The target is 5-formyltetrahydrofolate cyclo-ligase from Chlorobiaceae: MNKAESKERIRRECRERRASMDSEEWRSASSLIAENVAGIQEFREARTVMMYLSMNERREVDTAPLISLCASFGNSSLYVPVTRGETLCMVPFNEGDEVTDGRFGQPEPVSDNGCADVLPDVVILPVVAVDREGRRLGYGKGYYDRFIAGLRLQGATPFTLAVAFSFQLVSHVPEDPWDEKIDCVVTEKEVVRF

The starting binder is an antibody Fv, numbered sequentially along each chain: VH: QVQLVQSGAEVKKPGASVKVSCKASGYTYTDHSINWVRQAPGQGLEWMGWISPKFGNTNYAQKVQGRVTMTADTSTSTAYMDLRSLRSDDTAVYYCARLEIESSLAGKEVWGQGTTVTVSS VL: DIVMTQTPLSLSVTPGQPASISCKSSQSPLHEILSSELYWYLQKPGQPPQLLIYKISNRLSGVPDRFSGSGSGTDFTLKISRVEAEDVGIYYCMQVGQTPHTFGQGTKVEIK

Computed backbone of the complex, before any changes:
């Protein structure tokens, strides 16, 4: 099985398991993940946090509690990703701002004052799967890989934090040269730093 | 072994400034914030704020907002607390501390020895 | 700001007897997840504070099991089941759920 076929098999298996979560299981696991993220020093102390808005119907880890935590700390500016062509840009976001569906069904702010020209200290991103060496598998569009690679080419060193359910922590993720590794994954059961 | 070593005692007049240093050793300096806590004679502990050496971000208690600047020098692993426009009620022992926040790091909390600052005319 | 109120402010205890210290916050932190960020310190004479209990009830490694923390919402308690001479000092609660972080006034524990 080549890398592309292996990656797609892992995506299918993890998405199917995620889709089988009922609302209570999903909400409970997301809450435990948020509790674990609340203890991450980088998250608590960042000046700038870029964080995805979760697609709850697809049972992504719910980011609403994390958004609330950022607001309650009061020491960081929150940004959310908006797709622009084949790239992501960072758009300022406040808790309670209205959202609408983006090109792929992901939530995006209704009012968009343009892409921010700041570098994030912390990037919180979704994954389909992640292994114990910091390899991650996304939805296959490469948006986060290009975004992170772009930041690193500018000389930035964001702390990259994936949130995932424990069943998404797999034994091995096939690696391509363009895949960007992450610094940390948080599940409802553990925090793993790479 | 993790240590925080602070600068020596200071005597200042009202209206002056004081800059207390806190040199860290035994760990990766950028992995932890430095908190500043003071204690007036015979009084309780008062949190003043924190500095993140990794991000350069700060958070100050409202009572000292506008008079305090906290900085970190990663090349020397040293944090500084600069308190300006000193008043007699700023007389205190000033501590730097690496406070525990993450459960997996419990037992890693470290305090400096304290720096006595006396403000008198 | 969250005001932490300790009672009593002073305890005089016969060795081997229990002690109980109350800590009450003026309000809960804005975020429920951070409501468990309540810590207990002991400051012995001439020393910096030292952490005993983190997140309401978790004893730091090396802290004797005669120390226990409990509570929820805005009401928290530190108990010492049998006070020993080495327990003398000033005990502080601290909330870390919201900035500014705040300490209680302290409770001085002495041996009779």
């Amino acid at each position: 099985m080549n890398k592309a076929e292996s990656k797609e098999r892992i995506r299918r298996e993890c998405r199917e398991r995620r889709a089988s979560m009922d609302s209570e299981e999903w909400r409970s696991a997301s809450s435990l993940i948020a509790e674990n993220v609340a203890g991450i020093q980088e998250f608590r102390e960042a000046r700038t946090v870029m964080m995805y808005l979760s697609m709850n119907e697809r049972r992504e880890v719910d980011t609403a509690p994390l958004i609330s935590l950022c607001a309650s700390f009061g020491n960081s500016s929150l940004y959310v990703p908006v797709t622009r062509g084949e790239t992501l840009c960072m758009v300022p976001f406040n808790e309670g701002d209205e959202v609408t569906d983006g090109r792929f069904g992901q939530p995006e702010p209704v009012s968009d004052n343009g892409c921010a020209d700041v570098l994030p200290d912390v990037v919180i991103l979704p994954v389909v799967a992640v292994d114990r060496e910091g390899r991650r598998l996304g939805y296959g569009k490469g948006y986060y890989d290009r975004f992170i690679a772009g930041l690193r080419l500018q000389g930035a060193t964001p702390f990259t934090l994936a949130v995932a359910f424990s069943f998404q922590l797999v034994s091995h993720v096939p690696e391509d040269p363009w895949d960007e590794k992450i610094d940390c994954v948080v599940t409802e059961k553990e925090v793993v730093r790479f | 072994q993790v240590q925080l070593v602070q600068s020596g005692a200071e005597v200042k007049k009202p209206g002056a400034s004081v800059k207390v240093s806190c040199k860290a050793s035994g760990y990766t300096y950028t992995d932890h914030s430095i908190n500043w806590v003071r204690q007036a004679p015979g009084q309780g502990l008062e949190w003043m704020g924190w500095i993140s050496p990794k991000f350069g971000n700060t958070n100050y208690a409202q009572k000292v907002q506008g008079r305090v600047t906290m900085t970190a020098d990663t090349s020397t692993s040293t944090a500084y607390m600069d308190l300006r426009s000193l008043r007699s009620d700023d007389t205190a022992v000033y501590y730097c501390a690496r406070l525990e926040i993450e459960s997996s790091l419990a037992g890693k909390e470290v305090w400096g020895q304290g720096t006595t600052v006396t403000v008198s005319s | 700001d969250i005001v932490m109120t300790q009672t009593p402010l002073s305890l005089s205890v016969t060795p081997g007897q229990p002690a109980s210290i109350s800590c009450k916050s003026s309000q809960s932190p804005l975020h429920e997840i951070l409501s468990s960020e309540l810590y207990w310190y002991l400051q012995k004479p001439g020393q910096p504070p030292q952490l005993l209990i983190y997140k309401i009830s978790n004893r730091l490694s090396g802290v004797p099991d005669r120390f226990s923390g409990s509570g929820s919402g805005t009401d928290f308690t530190l108990k010492i089941s049998r006070v020993e001479a080495e327990d003398v000092g000033i005990y502080y609660c601290m909330q870390v759920g919201q900035t500014p972080h705040t300490f209680g006034q302290g409770t001085k524990v002495e041996i009779k």

Every structure and change in binding described here is a computational prediction, not a measurement.

The first mutant carries light-chain Leu34Trp, replacing a CDR-L1 leucine that rests against the target's helical residues Leu69 and Phe73. The edit is predicted to be strongly deleterious, and the starting design remains the baseline. No reliable binding mode emerges, but the indole is plausibly too bulky for a space that accommodates leucine.

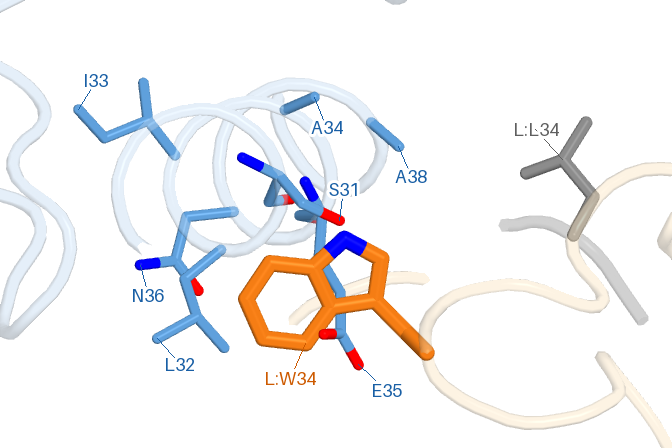
Light-chain Leu34Trp is overlaid on the baseline pose near target Ala34, Glu35 and Ala38, with the old side chain gray, the new one orange and the target blue. Dashes in these pictures mark polar contacts in a single prediction; the text goes by what most predictions agree on, which may be fewer bonds.

Heavy-chain Ser33Asp alters a CDR-H1 serine that hydrogen-bonds to target Glu45. Affinity is expected to fall sharply. The antibody can no longer be placed with confidence, probably because a hydrogen-bond donor has become a carboxylate facing another carboxylate.

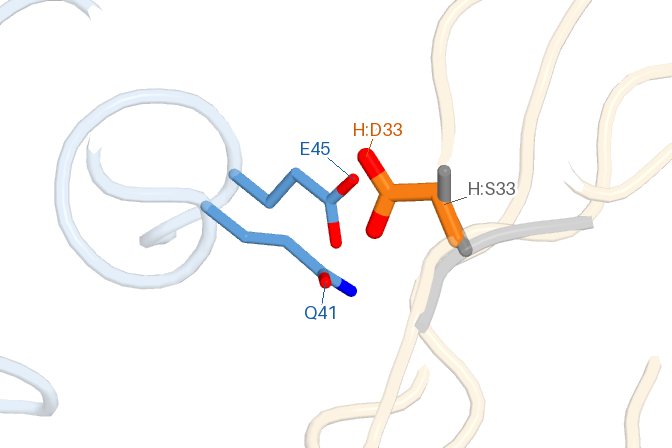
Heavy-chain Ser33Asp is overlaid on the baseline pose beside target Gln41 and Glu45.

In CDR-H3, heavy-chain Ile101Tyr replaces an isoleucine lying against target Arg44. This edit is expected to enhance affinity greatly, and the mutant becomes the baseline. The tyrosine keeps the Arg44 contact and also covers target Gly39. Heavy-chain Ser33 gains hydrogen bonds to target Gln41, and the backbones of heavy-chain Glu102 and target Gly39 pair up, although heavy-chain Asn57 loses its bond to target Ala46. A flat ring likely suits the surface left open by glycine and helps seat the neighbouring loops.

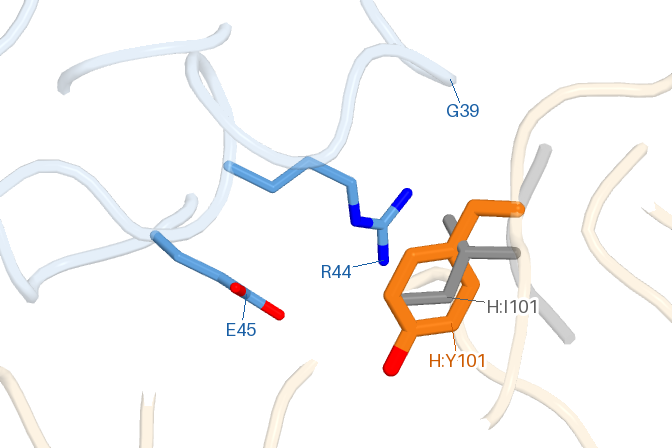
Heavy-chain Ile101Tyr is shown with target Gly39, Arg44 and Glu45.

On this baseline, heavy-chain Ser33His replaces a serine that now bonds to both Gln41 and Glu45 of the target. The prediction is strongly deleterious. Histidine retains hydrogen bonds with both residues and presses against them, but its side chain does not bond to Gln41, and the salt bridge from heavy-chain Lys54 to target Glu42 disappears. The larger ring may crowd a closely fitted polar site.

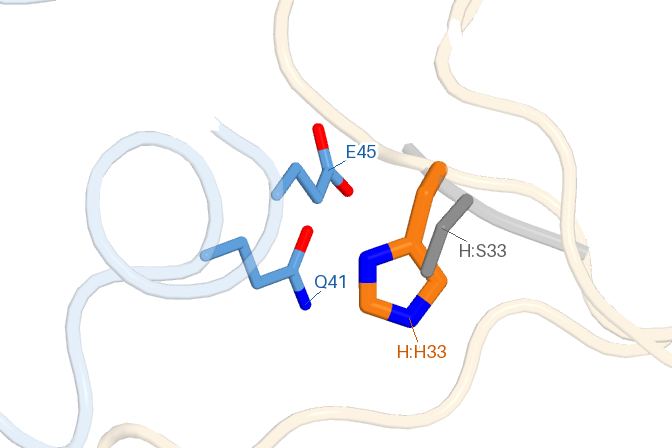
Heavy-chain Ser33His is shown with target Gln41 and Glu45.

Heavy-chain Trp50Arg exchanges a CDR-H2 tryptophan whose ring lies against target Glu45. A large reduction in affinity is expected, and no dependable pose is found. Although arginine could in principle pair with the glutamate, its flexible chain probably cannot replace the broad, rigid support of an indole.

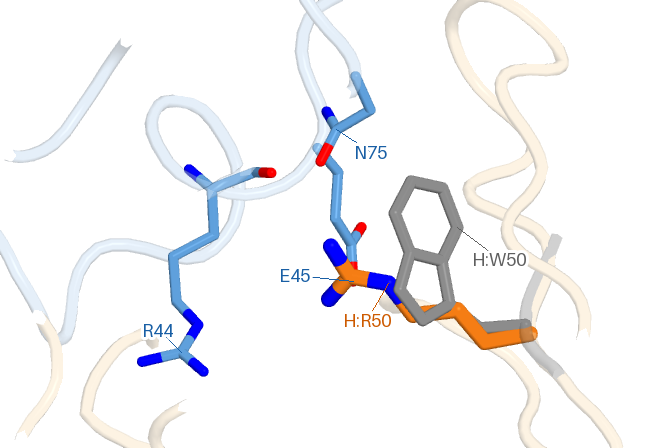
Heavy-chain Trp50Arg is overlaid on the baseline pose near target Arg44, Glu45 and Asn75.

Light-chain Ile33Val shortens a CDR-L1 residue that touches target Ala34, Glu35 and Leu69. The edit is predicted to be deleterious. Valine reaches the same three residues, and light-chain Leu30 even gains contact with target Ser72, so the contacts do not explain the loss. The smaller side chain may simply fill the space less well.

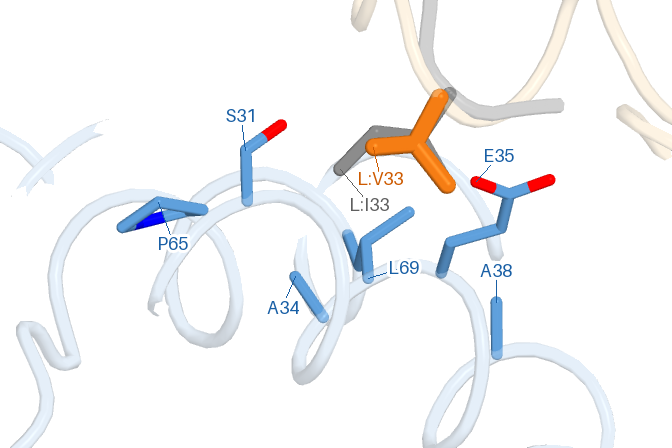
Light-chain Ile33Val is shown among target Ala34, Glu35 and Leu69.

Heavy-chain Ser33Asp returns, this time alongside heavy-chain Tyr101, where the serine engages target Gln41 as well as Glu45. It is again expected to reduce affinity severely. The complex has no trustworthy pose, suggesting that better packing in CDR-H3 cannot offset a negative charge beside Glu45.

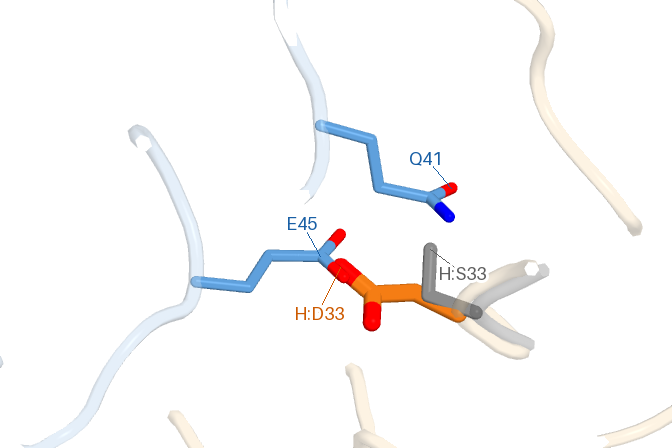
Heavy-chain Ser33Asp is overlaid on the Tyr101 baseline pose beside target Gln41 and Glu45.

Light-chain His31Glu changes a CDR-L1 histidine that sits on target Ser68 and Leu69. This mutant is predicted to be strongly deleterious. Its binding mode is uncertain, but a likely cost is the loss of ring packing, together with stripping water from a carboxylate next to leucine.

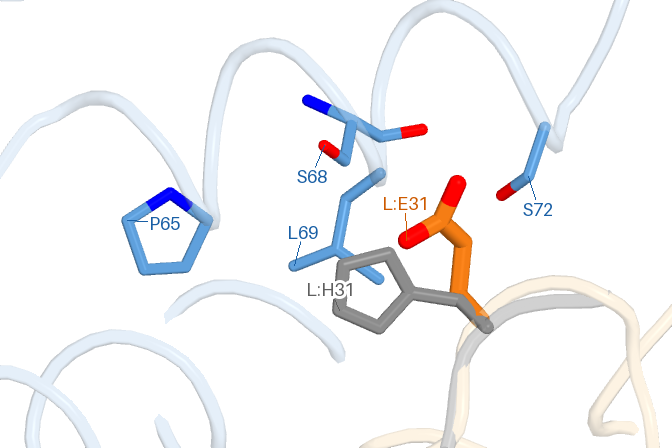
Light-chain His31Glu is overlaid on the baseline pose near target Pro65, Ser68, Leu69 and Ser72.

Light-chain Leu34Met revisits the leucine that contacts target Leu69 and Phe73. The predicted effect is neutral, and the baseline keeps leucine. Methionine holds Leu69 but gives up Phe73, while heavy-chain Asn57 gains a hydrogen bond to target Asp121 and light-chain Glu37 forms a salt bridge with target Arg44. The site appears to accept a flexible hydrophobe of about leucine's size more readily than tryptophan.

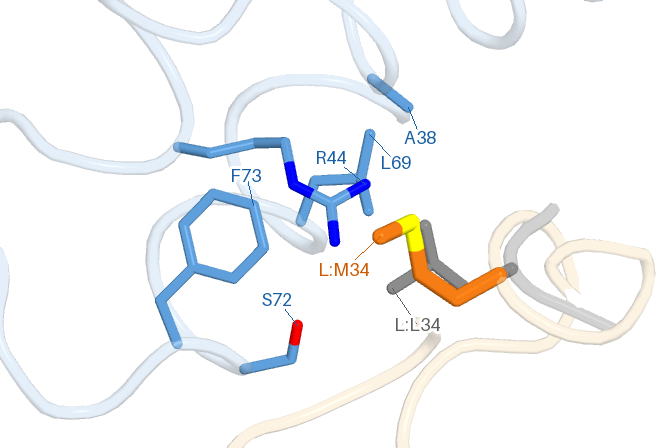
Light-chain Leu34Met is shown with target Leu69, Ser72 and Phe73.

Heavy-chain Phe55Arg replaces a CDR-H2 residue whose ring nestles among target Glu42, Glu45, Ala46, Asp121 and Val122, and whose backbone bonds to target Arg47. Affinity is expected to drop steeply. Arginine engages only Asp121, with which it forms a salt bridge and a bond to the backbone. Elsewhere, heavy-chain Lys54 and Glu102 lose their bonds to target Glu42 and Gly39, respectively, and light-chain Ile33 leaves target Leu69. The new charge pair seems a poor exchange for broad aromatic packing.

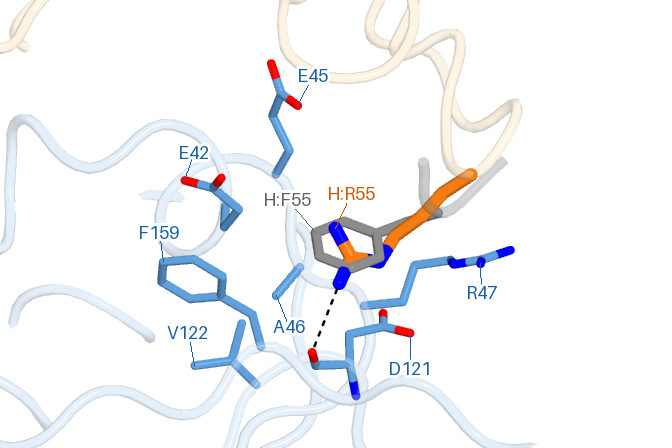
Heavy-chain Phe55Arg is shown with target Glu42, Glu45, Asp121 and Val122.

Nearby, heavy-chain Asn57Ala removes an amide that bonds to the backbone of target Glu45, from a residue that also leans on target Arg47. The result is predicted to be deleterious. Alanine preserves the Arg47 contact, which points to the missing hydrogen bond as the likely cause.

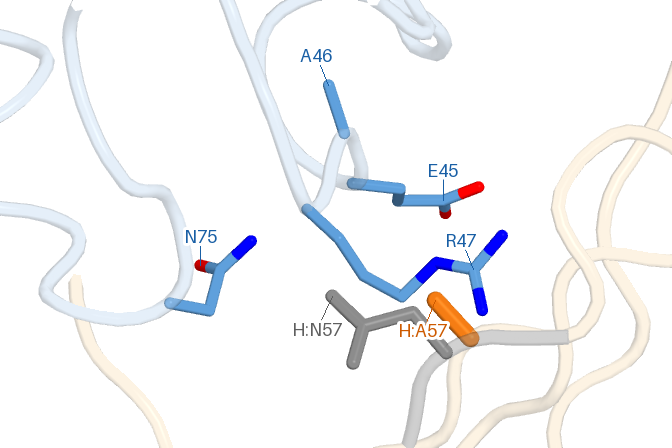
Heavy-chain Asn57Ala is shown with target Glu45, Ala46, Arg47 and Asn75.

Heavy-chain Ser33Leu puts a hydrocarbon in place of the hydroxyl that bonds to target Gln41 and Glu45. It is expected to reduce affinity greatly. Leucine touches both residues, but only its backbone bond to Gln41 survives, and heavy-chain Phe55 loses contact with target Val122. Taken with aspartate and histidine, this suggests that the position needs both small size and a hydrogen-bond donor.

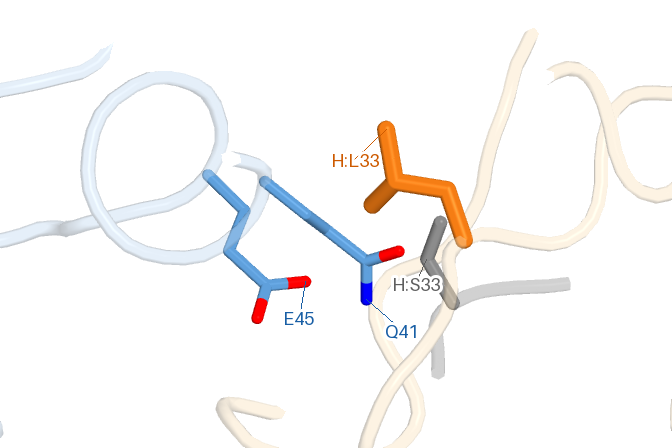
Heavy-chain Ser33Leu is shown with target Gln41 and Glu45.

Heavy-chain Glu102Met removes the charge from a CDR-H3 residue that forms a salt bridge with target Arg193, touches Ile40 and bonds backbone to backbone with Gly39. The edit is predicted to be highly deleterious. The antibody shifts, leaving methionine only grazing target Thr87, Arg146 and Gly150. Heavy-chain Ser33 loses its backbone bond to target Gln41, and heavy-chain Phe55 parts from target Glu45 and Ala46. The salt bridge probably helps fix the orientation of the whole antibody.

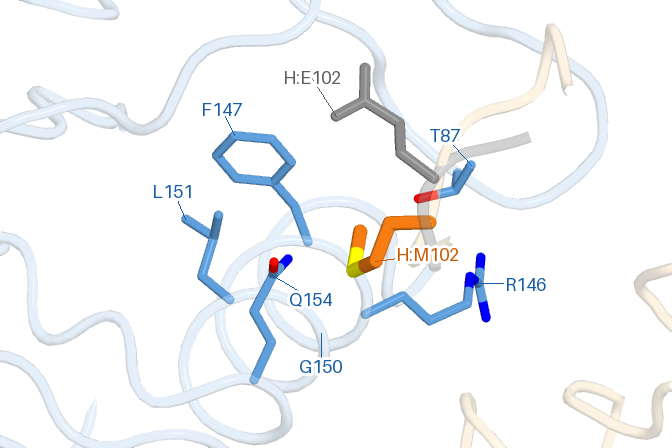
Heavy-chain Glu102Met is shown near target Thr87, Arg146 and Gly150, with the baseline binder overlaid on the mutant's pose.

Light-chain Leu30Gly deletes a CDR-L1 side chain that only brushes target Ser72. Affinity is expected to stay about the same, and the edit is not retained. Glycine remains marginal to the interface. Heavy-chain Asn57, heavy-chain Glu102 and light-chain Glu37 gain interactions with target Asp121, Gly39 and Arg44, respectively, while heavy-chain Phe55 loses target Glu45. The leucine apparently contributes little.

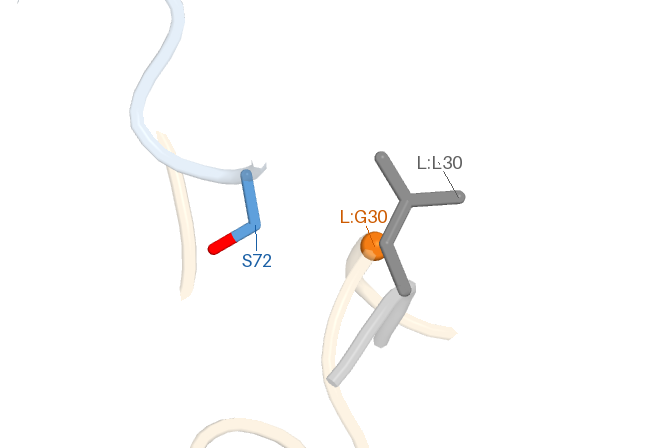
Light-chain Leu30Gly is shown beside target Ser72.

Heavy-chain Phe55Tyr adds a hydroxyl to the ring surrounded by target Glu42, Glu45, Ala46, Asp121 and Val122. This is predicted to be deleterious, though less so than arginine. Tyrosine keeps most contacts, including the backbone bond to target Arg47, but loses Val122, and the salt bridge between heavy-chain Lys54 and target Glu42 breaks. The pocket may have little room for a polar tip on the ring.

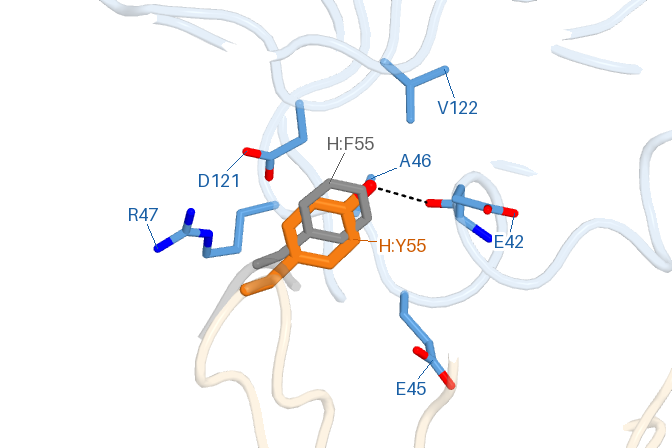
Heavy-chain Phe55Tyr is shown with target Glu42, Ala46, Asp121 and Val122.

Light-chain Glu37Phe replaces a CDR-L1 glutamate in only glancing contact with target Arg44. The edit is predicted to be beneficial and joins heavy-chain Tyr101 in the baseline. Phenylalanine lies over target Ala38 and Gly39, and heavy-chain Asn59 gains a hydrogen bond to target Asn75. These small helical residues likely offer a shallow surface better matched to a ring than to a carboxylate.

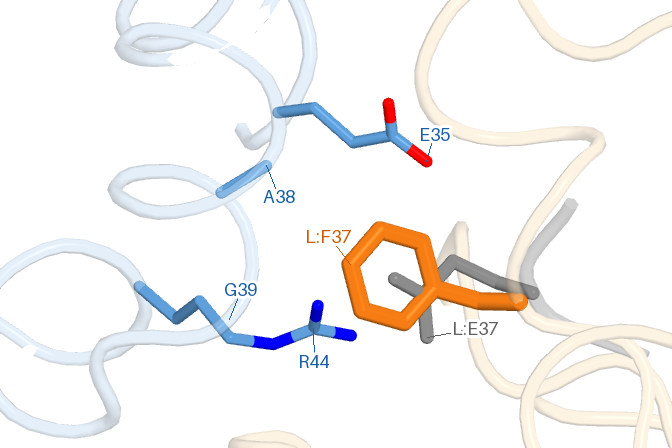
Light-chain Glu37Phe is shown with target Glu35, Ala38, Gly39 and Arg44.

In CDR-L3, light-chain Gly97Ala adds a methyl group to a residue that scarcely reaches target Arg44 and Phe73. The prediction is neutral, so the baseline stands. Alanine makes the same faint contacts, and its methyl seems neither to clash nor to add useful packing.

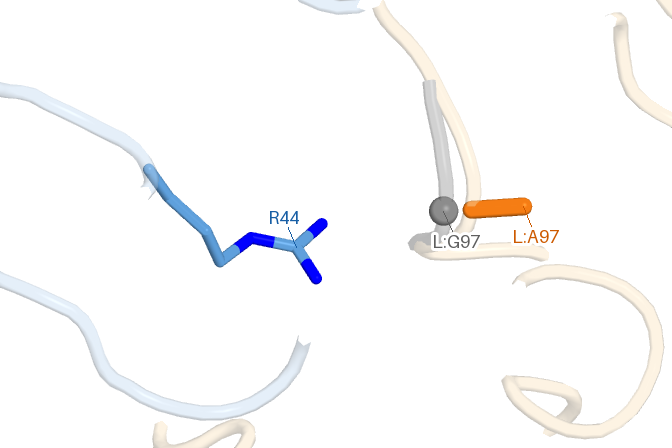
Light-chain Gly97Ala is shown beside target Arg44.

The best design combines heavy-chain Ile101Tyr with light-chain Glu37Phe. Its interface is modelled with confidence, and its predicted binding is far better than that of the starting antibody.

Its sequence is: VH: QVQLVQSGAEVKKPGASVKVSCKASGYTYTDHSINWVRQAPGQGLEWMGWISPKFGNTNYAQKVQGRVTMTADTSTSTAYMDLRSLRSDDTAVYYCARLEYESSLAGKEVWGQGTTVTVSS VL: DIVMTQTPLSLSVTPGQPASISCKSSQSPLHEILSSFLYWYLQKPGQPPQLLIYKISNRLSGVPDRFSGSGSGTDFTLKISRVEAEDVGIYYCMQVGQTPHTFGQGTKVEIK

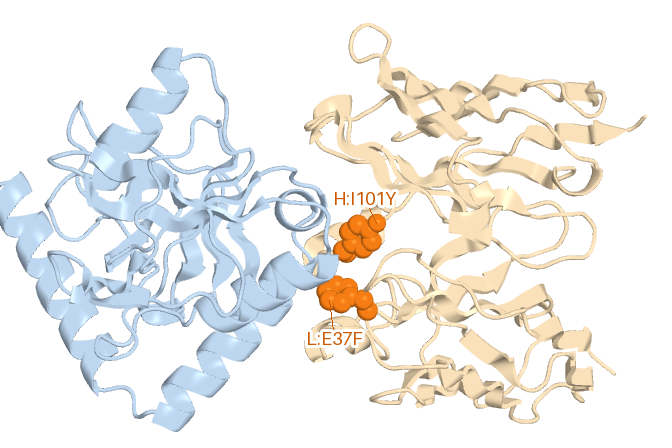
The final complex shows the target in pale blue and the binder in pale orange, with heavy-chain Tyr101 and light-chain Phe37 as orange spheres.

Against this target, the predictions favor aromatic rings over the small helical residues Ala38 and Gly39, supplied by light-chain Phe37 and heavy-chain Tyr101. Around target Glu45, they favor a closely fitted set of heavy-chain residues: a small hydroxyl at 33, tryptophan at 50, an unsubstituted phenyl ring at 55 and a hydrogen-bonding amide at 57. Two charge pairs appear worth preserving, heavy-chain Glu102 with target Arg193 and, on less direct evidence, heavy-chain Lys54 with target Glu42. Around target Leu69, the preferred light-chain residues are histidine at 31, isoleucine at 33 and a medium-sized hydrophobe at 34, while light-chain positions 30 and 97 tolerate the edits tried.

The predictions disfavor bulk or negative charge at heavy-chain 33, tryptophan at light-chain 34, and charged replacements for the rings at heavy-chain 50 and 55 or light-chain 31. Even beside the target's acidic residues, a well-fitted aromatic ring is predicted to serve better than an arginine of complementary charge.